The surface this nanobody covered was a set of β-strands with flanking loops, where hydrophobic and aromatic side chains lay among acidic and basic ones. It belonged to a putative T6SS immunity periplasmic lipoprotein from Enterobacteriaceae. All structures and binding changes described here were computed, not measured.

Target sequence: MRGYRVRSSKIIIVLASCIFFTGCPGTNGIDIGKWRTVSVDSQRVCYSFDKSDLLNDYHIGLNESGKDTVLTDSGYYPVHLSYPDTCININLKPGNQYYTVYKLNGVKYRYEFIIDNTWNVLSLKQGLK

Starting nanobody: QVQLVESGGGMVQPGGSLRLSCAASGFTFSDYFMSWVRRAPGKGPEWVSDITRTGSITWYADSVKGRFTISRDNAKNTLYLQMNSLKPEDTALYYCARITFAEGYSYDHWGQGTQVTVSS

The predicted pose of the binder on its target:
Amino acid sequence: MRGYRVRSSKIIIVLASCIFFTGCPGTNGIDIGKWRTVSVDSQRVCYSFDKSDLLNDYHIGLNESGKDTVLTDSGYYPVHLSYPDTCININLKPGNQYYTVYKLNGVKYRYEFIIDNTWNVLSLKQGLK
Amino acid sequence: QVQLVESGGGMVQPGGSLRLSCAASGFTFSDYFMSWVRRAPGKGPEWVSDITRTGSITWYADSVKGRFTISRDNAKNTLYLQMNSLKPEDTALYYCARITFAEGYSYDHWGQGTQVTVSS
């Protein structure tokens, strides 16, 4: 067992952490959902205005300093919603950071945004760490 | 501290089934989306499935849809992956991962993985 050297005369396999496992899978190359903006106003979130689009599921949450709080979702059963029913009634509050994960036409999407205190909807950057 | 420990991997013939488990500790399991990700020999990581906090919504990669089922038991702090109709291309190291939205949608903690080998 000499794949790499320990400075002591003993070979010790001590730690199972991401630091020791430098090969831990990152998010690079993983398809966790395509970025797609949705329409947001004070009364609803609309996933599409196109009558030919089919919303299969949705999840809207609030991000508070890393705490994930569910606001609403489509539930345990898939839905089959077409415009105008691709608009979900929900009253989001200014000053908060939100996210949504949804499936439209069988494709998984994500969108992350902030609502500022003047009710501007600001897309968060599609950055990964 | 956050720990994710996968188990239930092994060798199986094509068409067989396996059930993977991921034991979670060091955090409030029911507050987080969870994921299964796999890495086949010589390849990059491939997303397999996600599940919401309560399990109300699940998502699958096209390559596993209809064959794999993600589930969770929040009372036992355990994530599951039921794998049916296994194929040789399912051979991989399977990781349990915790999803965070704190700095964008990402995986902030990983297990060490459990090996699944599908061969005749």

Residues are numbered sequentially along each chain, not by an antibody scheme. Each step was made on the running best, initially the starting nanobody, and compared with it.

The first step, D50L/I57W, changed the binder's CDR2. Asp50 had formed a salt bridge with target Lys108, and Ile57 had rested against target Asp57, His59 and Asp73. The pair ranked worse. No reliable pose emerged, but leucine cannot pair with a charge, and tryptophan may have been too bulky.

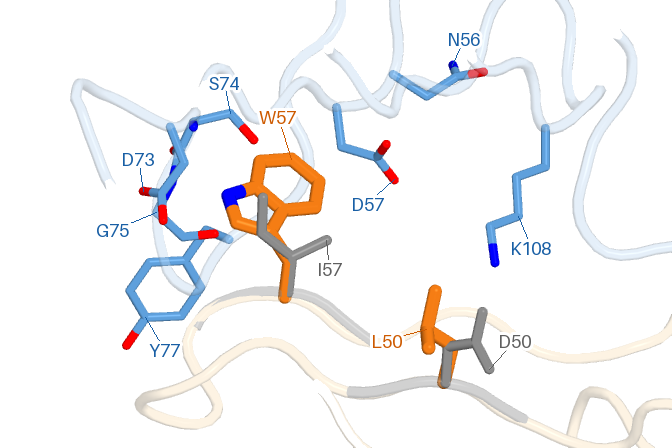
D50L/I57W overlaid on the earlier pose near target Asp57, Asp73 and Lys108, with old side chains gray, new ones orange and target residues blue. The close-ups each come from a single predicted structure, whose polar contacts are dashed; the text counts only contacts that most of the models share.

F33Y/G104A altered Phe33 in CDR1, which leaned on target His59, and Gly104 in CDR3, which grazed target Glu112. It was predicted to weaken binding. The complex was too uncertain to show whether the added hydroxyl or methyl was responsible.

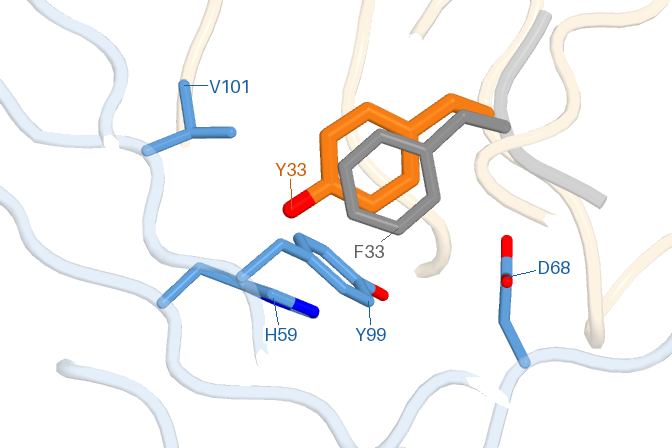
F33Y beside target His59 and Tyr99.

In W59Q/A102S, the binder exchanged CDR2's Trp59, which hydrogen-bonded to target Asp57 and covered Val101 and Lys108, and CDR3's Ala102, which brushed target Gly66. This ranked lower and could not be placed with confidence. Glutamine can hydrogen-bond, but probably could not replace the broad ring.

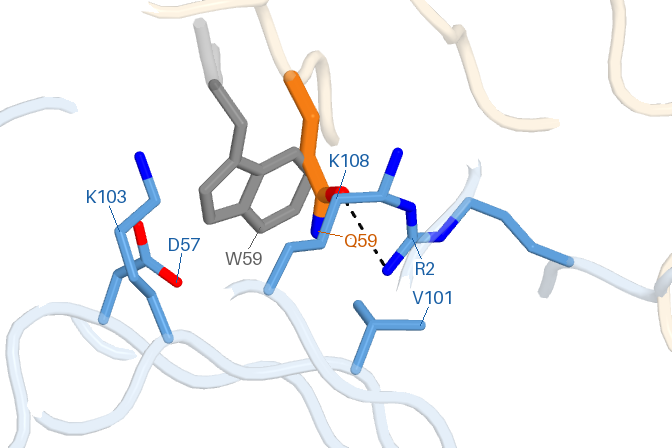
W59Q among target Asp57, Val101 and Lys108.

F33T/Y105Q replaced two binder rings: Phe33 on target His59, and CDR3's Tyr105, which lay against target Ile32, Val101 and Arg110 while its backbone bonded to Glu112. The swaps were predicted to diminish binding. New contacts were unresolved, though lost nonpolar surface was a plausible cause.

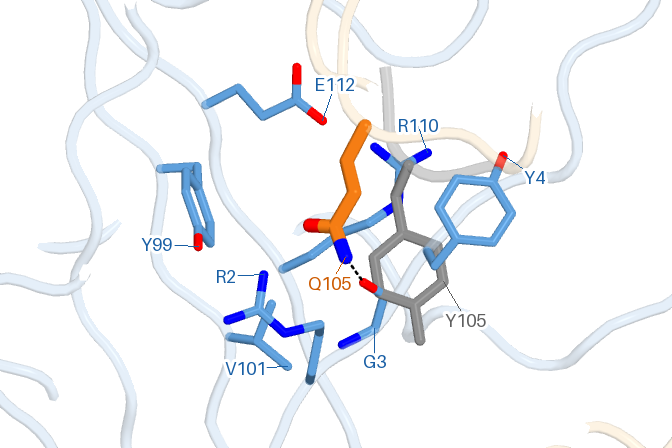
Y105Q near target Val101, Arg110 and Glu112.

T54M/G104K lengthened two peripheral binder residues, CDR2's Thr54, just touching target Tyr76, and Gly104, near target Glu112. It ranked worse. No dependable pose resulted, and the faint original contacts did not explain the loss.

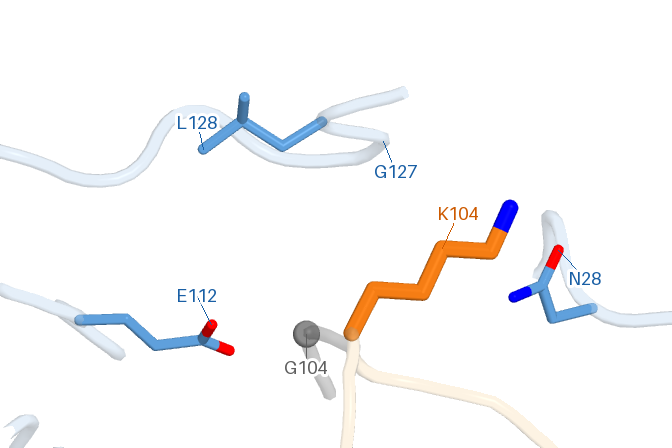
G104K near target Asn28 and Glu112.

D50N/S56Y changed the binder's partners for two target charges: Asp50, paired with Lys108, and Ser56, hydrogen-bonded to Asp73. The combination was predicted to be damaging. Its geometry was uncertain, but neutral asparagine, like leucine earlier, could not keep the salt bridge, and tyrosine may have crowded the serine's site.

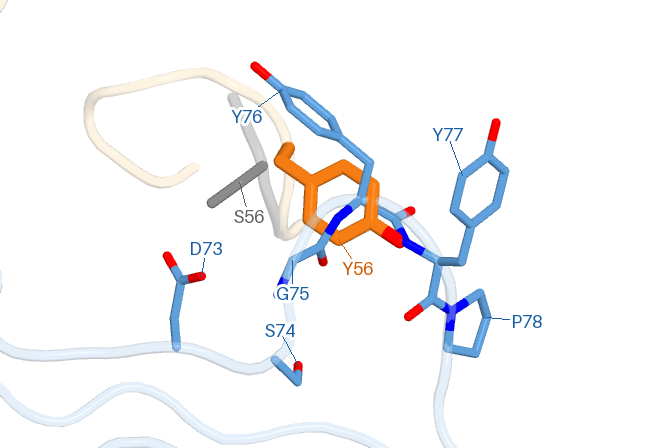
S56Y overlaid on the earlier pose beside target Asp73 and Tyr76.

Next came T52I/I57V, at two CDR2 residues that both touched target His59, with Ile57 also reaching target Asp57 and Asp73. It ranked lower. Without a trustworthy pose, the lost hydroxyl at 52 and the shorter side chain at 57 remained equally possible causes.

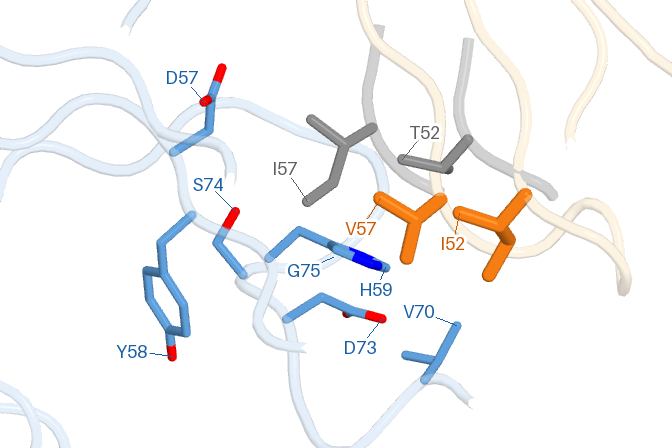
T52I/I57V around target Asp57, His59 and Asp73.

F101K/G104K put two lysines into CDR3. Phe101 had lain against target Tyr99, its backbone bonded to target Asn63, while Gly104 skimmed target Glu112. Binding was predicted to weaken. No clear arrangement was found, though lysine was presumably a poor substitute for ring-against-ring contact.

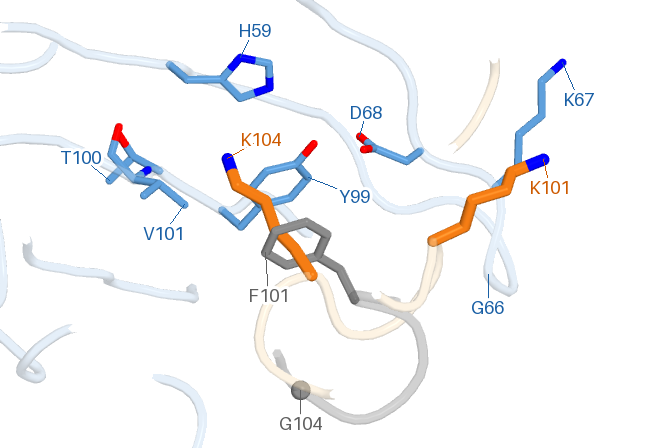
F101K/G104K overlaid on the earlier pose near target Asp68 and Tyr99.

S56A/Y105R removed the binder hydroxyl bonded to target Asp73 and replaced the ring beside target Ile32 and Arg110. The variant ranked worse, with no credible pose. The missing hydrogen bond, or a positive charge so near Arg110, could have accounted for that.

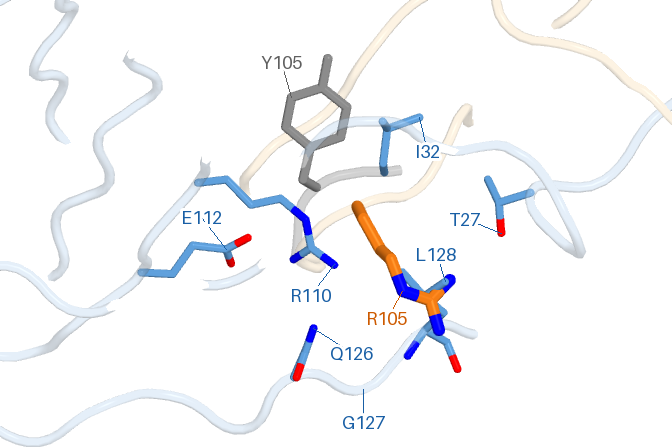
Y105R overlaid on the earlier pose by target Ile32, Arg110 and Glu112.

I57S/W59A shortened two CDR2 side chains that together covered target Asp57, His59, Asp73, Val101 and Lys108. It was predicted to diminish binding. The binder's placement became uncertain, perhaps because too little bulk remained against the strands.

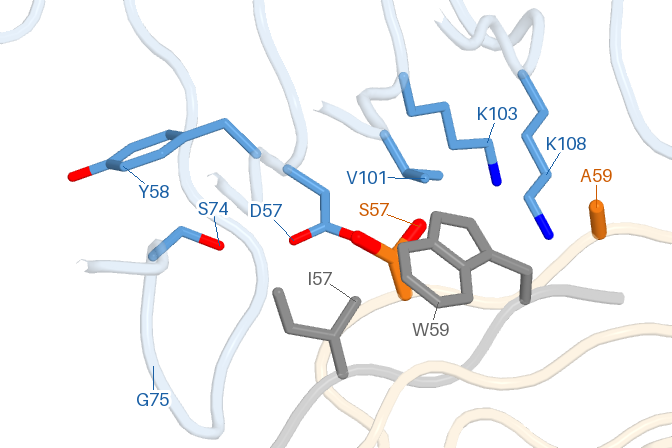
I57S/W59A over target Asp57, Val101 and Lys108.

I57F/E103G exchanged Ile57, over target Asp57, His59 and Asp73, and CDR3's Glu103, which had no lasting target contact. It ranked lower and gave no firm pose. A rigid ring may have fitted less well than isoleucine.

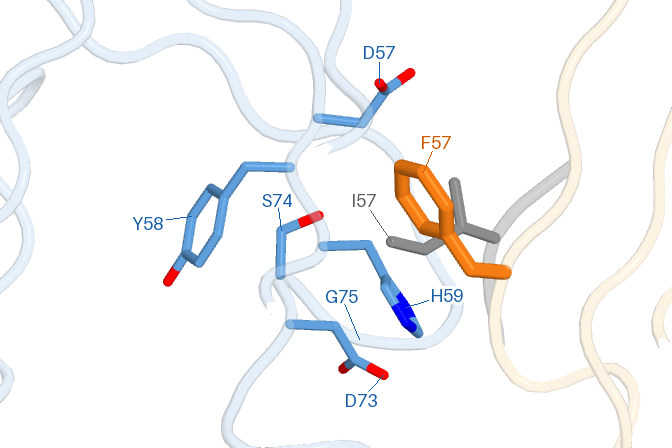
I57F beside target Asp57, His59 and Asp73.

F101Y/G104L added a hydroxyl to the binder ring lying on target Tyr99 and put a branched side chain where glycine had grazed target Glu112. These swaps were predicted to be damaging, so the starting nanobody remained the running best. The pose was too doubtful to reveal which addition mattered, or why.

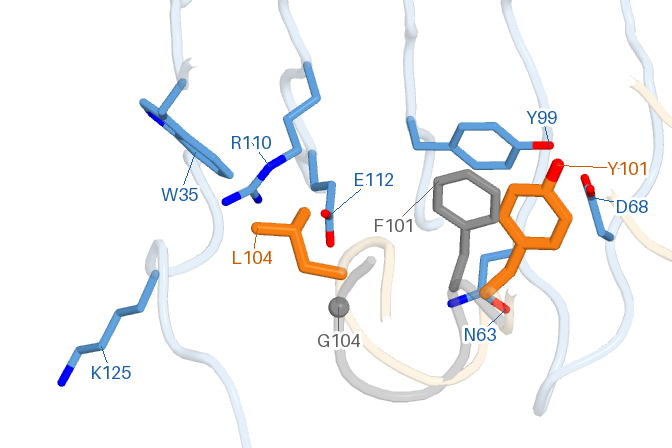
F101Y/G104L overlaid on the earlier pose near target Asn63, Tyr99 and Glu112.

A102G/E103P changed neighbours in CDR3: Ala102, lightly touching target Gly66, and the unengaged Glu103. The pair was predicted to strengthen binding and became the running best. Gly102 only brushed target Asn63, Gln97 and Glu112, Pro103 grazed target Gln126 and Gly127, and binder Trp59 lost its packing against target Asp57. These contacts hardly explained the gain. Glycine permits unusual backbone angles and proline restricts them, so together they may have favored a suitable turn.

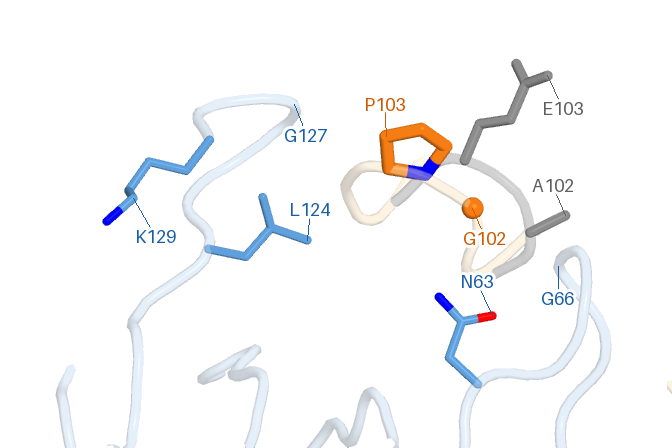
A102G/E103P near target Asn63, Gly66 and Gly127.

With Gly102 and Pro103 carried forward, S106Y/Y107N moved a tyrosine one place along CDR3. Ser106 had only skimmed target Thr27, whereas Tyr107 had lain across target Thr27, Ile30 and Ile32. The step ranked worse. In a shifted pose, Tyr106 met target Ile32 and hydrogen-bonded to target Arg110 and Glu112, and binder Ile99 also reached Ile32. Asn107, however, kept only a faint contact with target Ile30. The new bonds apparently did not make up for losing the ring over that hydrophobic loop, a reminder that added contacts need not mean a net gain.

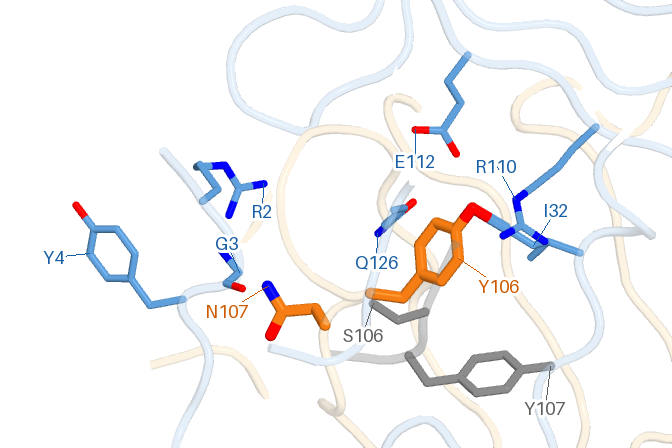
S106Y/Y107N beside target Ile32, Arg110 and Glu112, with the previous binder overlaid on the new pose.

S56P/I57V returned to CDR2. Ser56 had hydrogen-bonded to target Asp73 and nestled against target Gly75 and Tyr76, while Ile57 covered target Asp57, His59 and Asp73. This variant ranked far lower, and its contacts could not be established. Proline has neither a hydroxyl nor a backbone NH to donate a hydrogen bond, and it may also have bent the loop. That made it the likelier cause of so large a drop, although it was never tested apart from the valine.

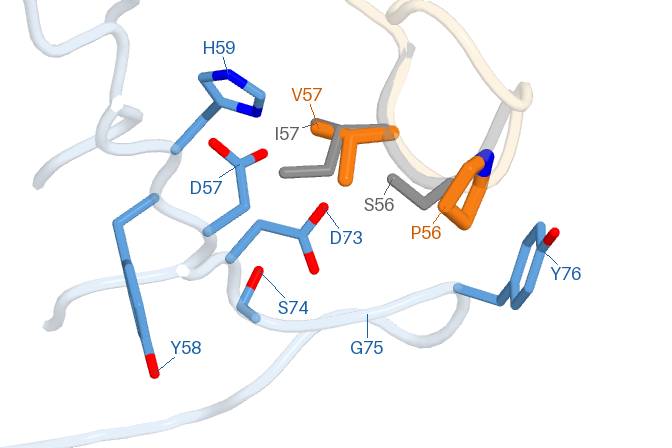
S56P/I57V overlaid on the earlier pose by target Asp73, Gly75 and Tyr76.

I57V/P103R paired the same trimming of binder Ile57, over target Asp57, His59 and Asp73, with a swap of Pro103, which grazed target Gln126 and Gly127. It was predicted to weaken binding. Val57 still touched both aspartates but no longer reached His59, and Arg103 found no lasting partner. Elsewhere, binder Trp59 picked up contact with target His59, while binder Arg53 came away from target Val70. Valine seemed too short to span the site, and removing the proline may also have loosened the CDR3 turn.

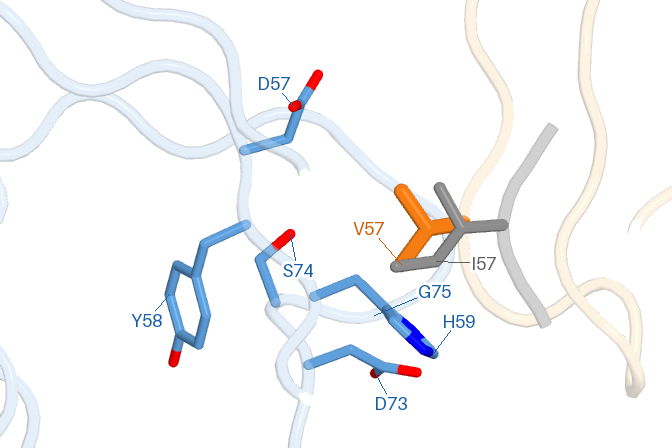
I57V among target Asp57, His59 and Asp73.

G104R/Y105L changed two CDR3 residues whose backbones both hydrogen-bonded to target Glu112, with Tyr105 also resting on target Ile32 and Arg110. The pair was predicted to boost binding greatly and became the running best. The pose shifted, and Arg104 lay along target Glu112 and Leu124, forming a salt bridge with the first and a hydrogen bond to the backbone of the second. Leu105 settled against target Ile32, Tyr99 and Glu112, with backbone hydrogen bonds to target Arg110 and Glu112. Binder Val37 and Ile99 gained contact with target Ile30 and Ile32 respectively, and Trp59 regained its packing against target Asp57.

Arginine's long side chain and forked tip can hold an acid and a backbone carbonyl at once, while leucine offers a nonpolar surface that glutamine and arginine at 105 had not. Both plausibly helped, but neither was tested alone. Lysine at 104 had appeared in two lower-ranked variants, with different companion swaps and before Gly102 and Pro103 were present, so a positive charge there did not guarantee a gain.

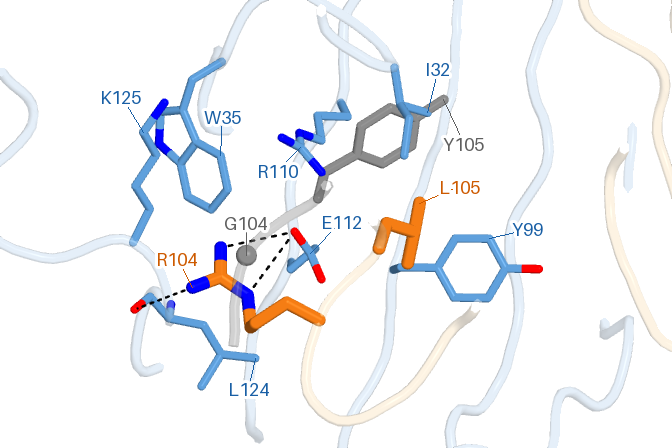
G104R/Y105L among target Ile32, Tyr99, Glu112 and Leu124.

On that background, R53S/L105F shortened CDR2's Arg53, salt-bridged to target Asp68, and put a ring in place of Leu105, which touched target Ile32, Tyr99 and Glu112. The swaps were predicted to be tolerated, ranking about the same, and the running best stayed as it was. Ser53 hydrogen-bonded to Asp68, and Phe105 extended its packing to target Val101 and Arg110, though without the backbone bond to Arg110. Binder Asp31 gained contact with target Lys67 and a backbone bond to Asp68, which binder Phe33 now touched too. Against this, Arg104 lost its salt bridge and packing with target Glu112, and Val37 left target Pro25. The gains and losses may have roughly cancelled.

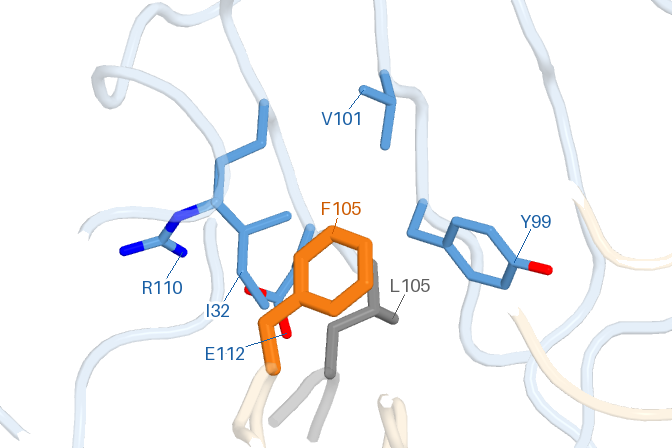
L105F beside target Ile32, Tyr99, Val101 and Arg110.

The best design overall carried A102G/E103P/G104R/Y105L, four consecutive swaps in CDR3. It ranked far higher than the starting nanobody, and its interface was predicted with confidence.

Final nanobody: QVQLVESGGGMVQPGGSLRLSCAASGFTFSDYFMSWVRRAPGKGPEWVSDITRTGSITWYADSVKGRFTISRDNAKNTLYLQMNSLKPEDTALYYCARITFGPRLSYDHWGQGTQVTVSS

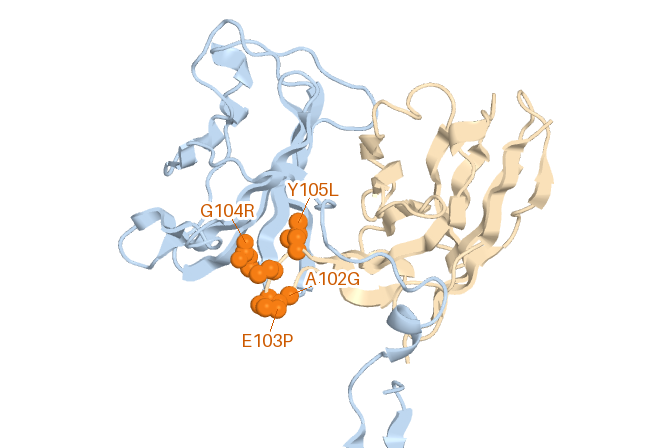
The whole final complex, with the target pale blue, the binder pale orange and the side chains that differ from the start as orange spheres.

Against this target, the predictions favored a CDR3 with Phe101 on target Tyr99, followed by glycine and proline at 102 and 103. They favored arginine at 104, reaching target Glu112 and Leu124, together with a hydrophobic side chain at 105, leucine or possibly phenylalanine, against target Ile32 and Tyr99. The target's loop bearing Pro25, Ile30 and Ile32 was best covered by nonpolar and aromatic groups, supplied by binder Ile99 and Tyr107 and by framework Val37, Pro45, Trp47, Tyr95 and Trp110.

Over the strands, the predictions favored keeping the binder's original residues: acidic Asp50 opposite target Lys108, Phe33 and Thr52 around target His59, a hydrogen-bond donor at 53 for target Asp68, and the small hydroxyl of Ser56 for target Asp73. Isoleucine appeared to be the best fit at 57, and a broad tryptophan ring at 59. Changes to avoid included neutralizing 50, placing proline at 56, enlarging or shrinking 57, stripping the ring from 59 or 107, and putting glutamine or arginine at 105. Because every step made two swaps, each of these single-position preferences remained an inference.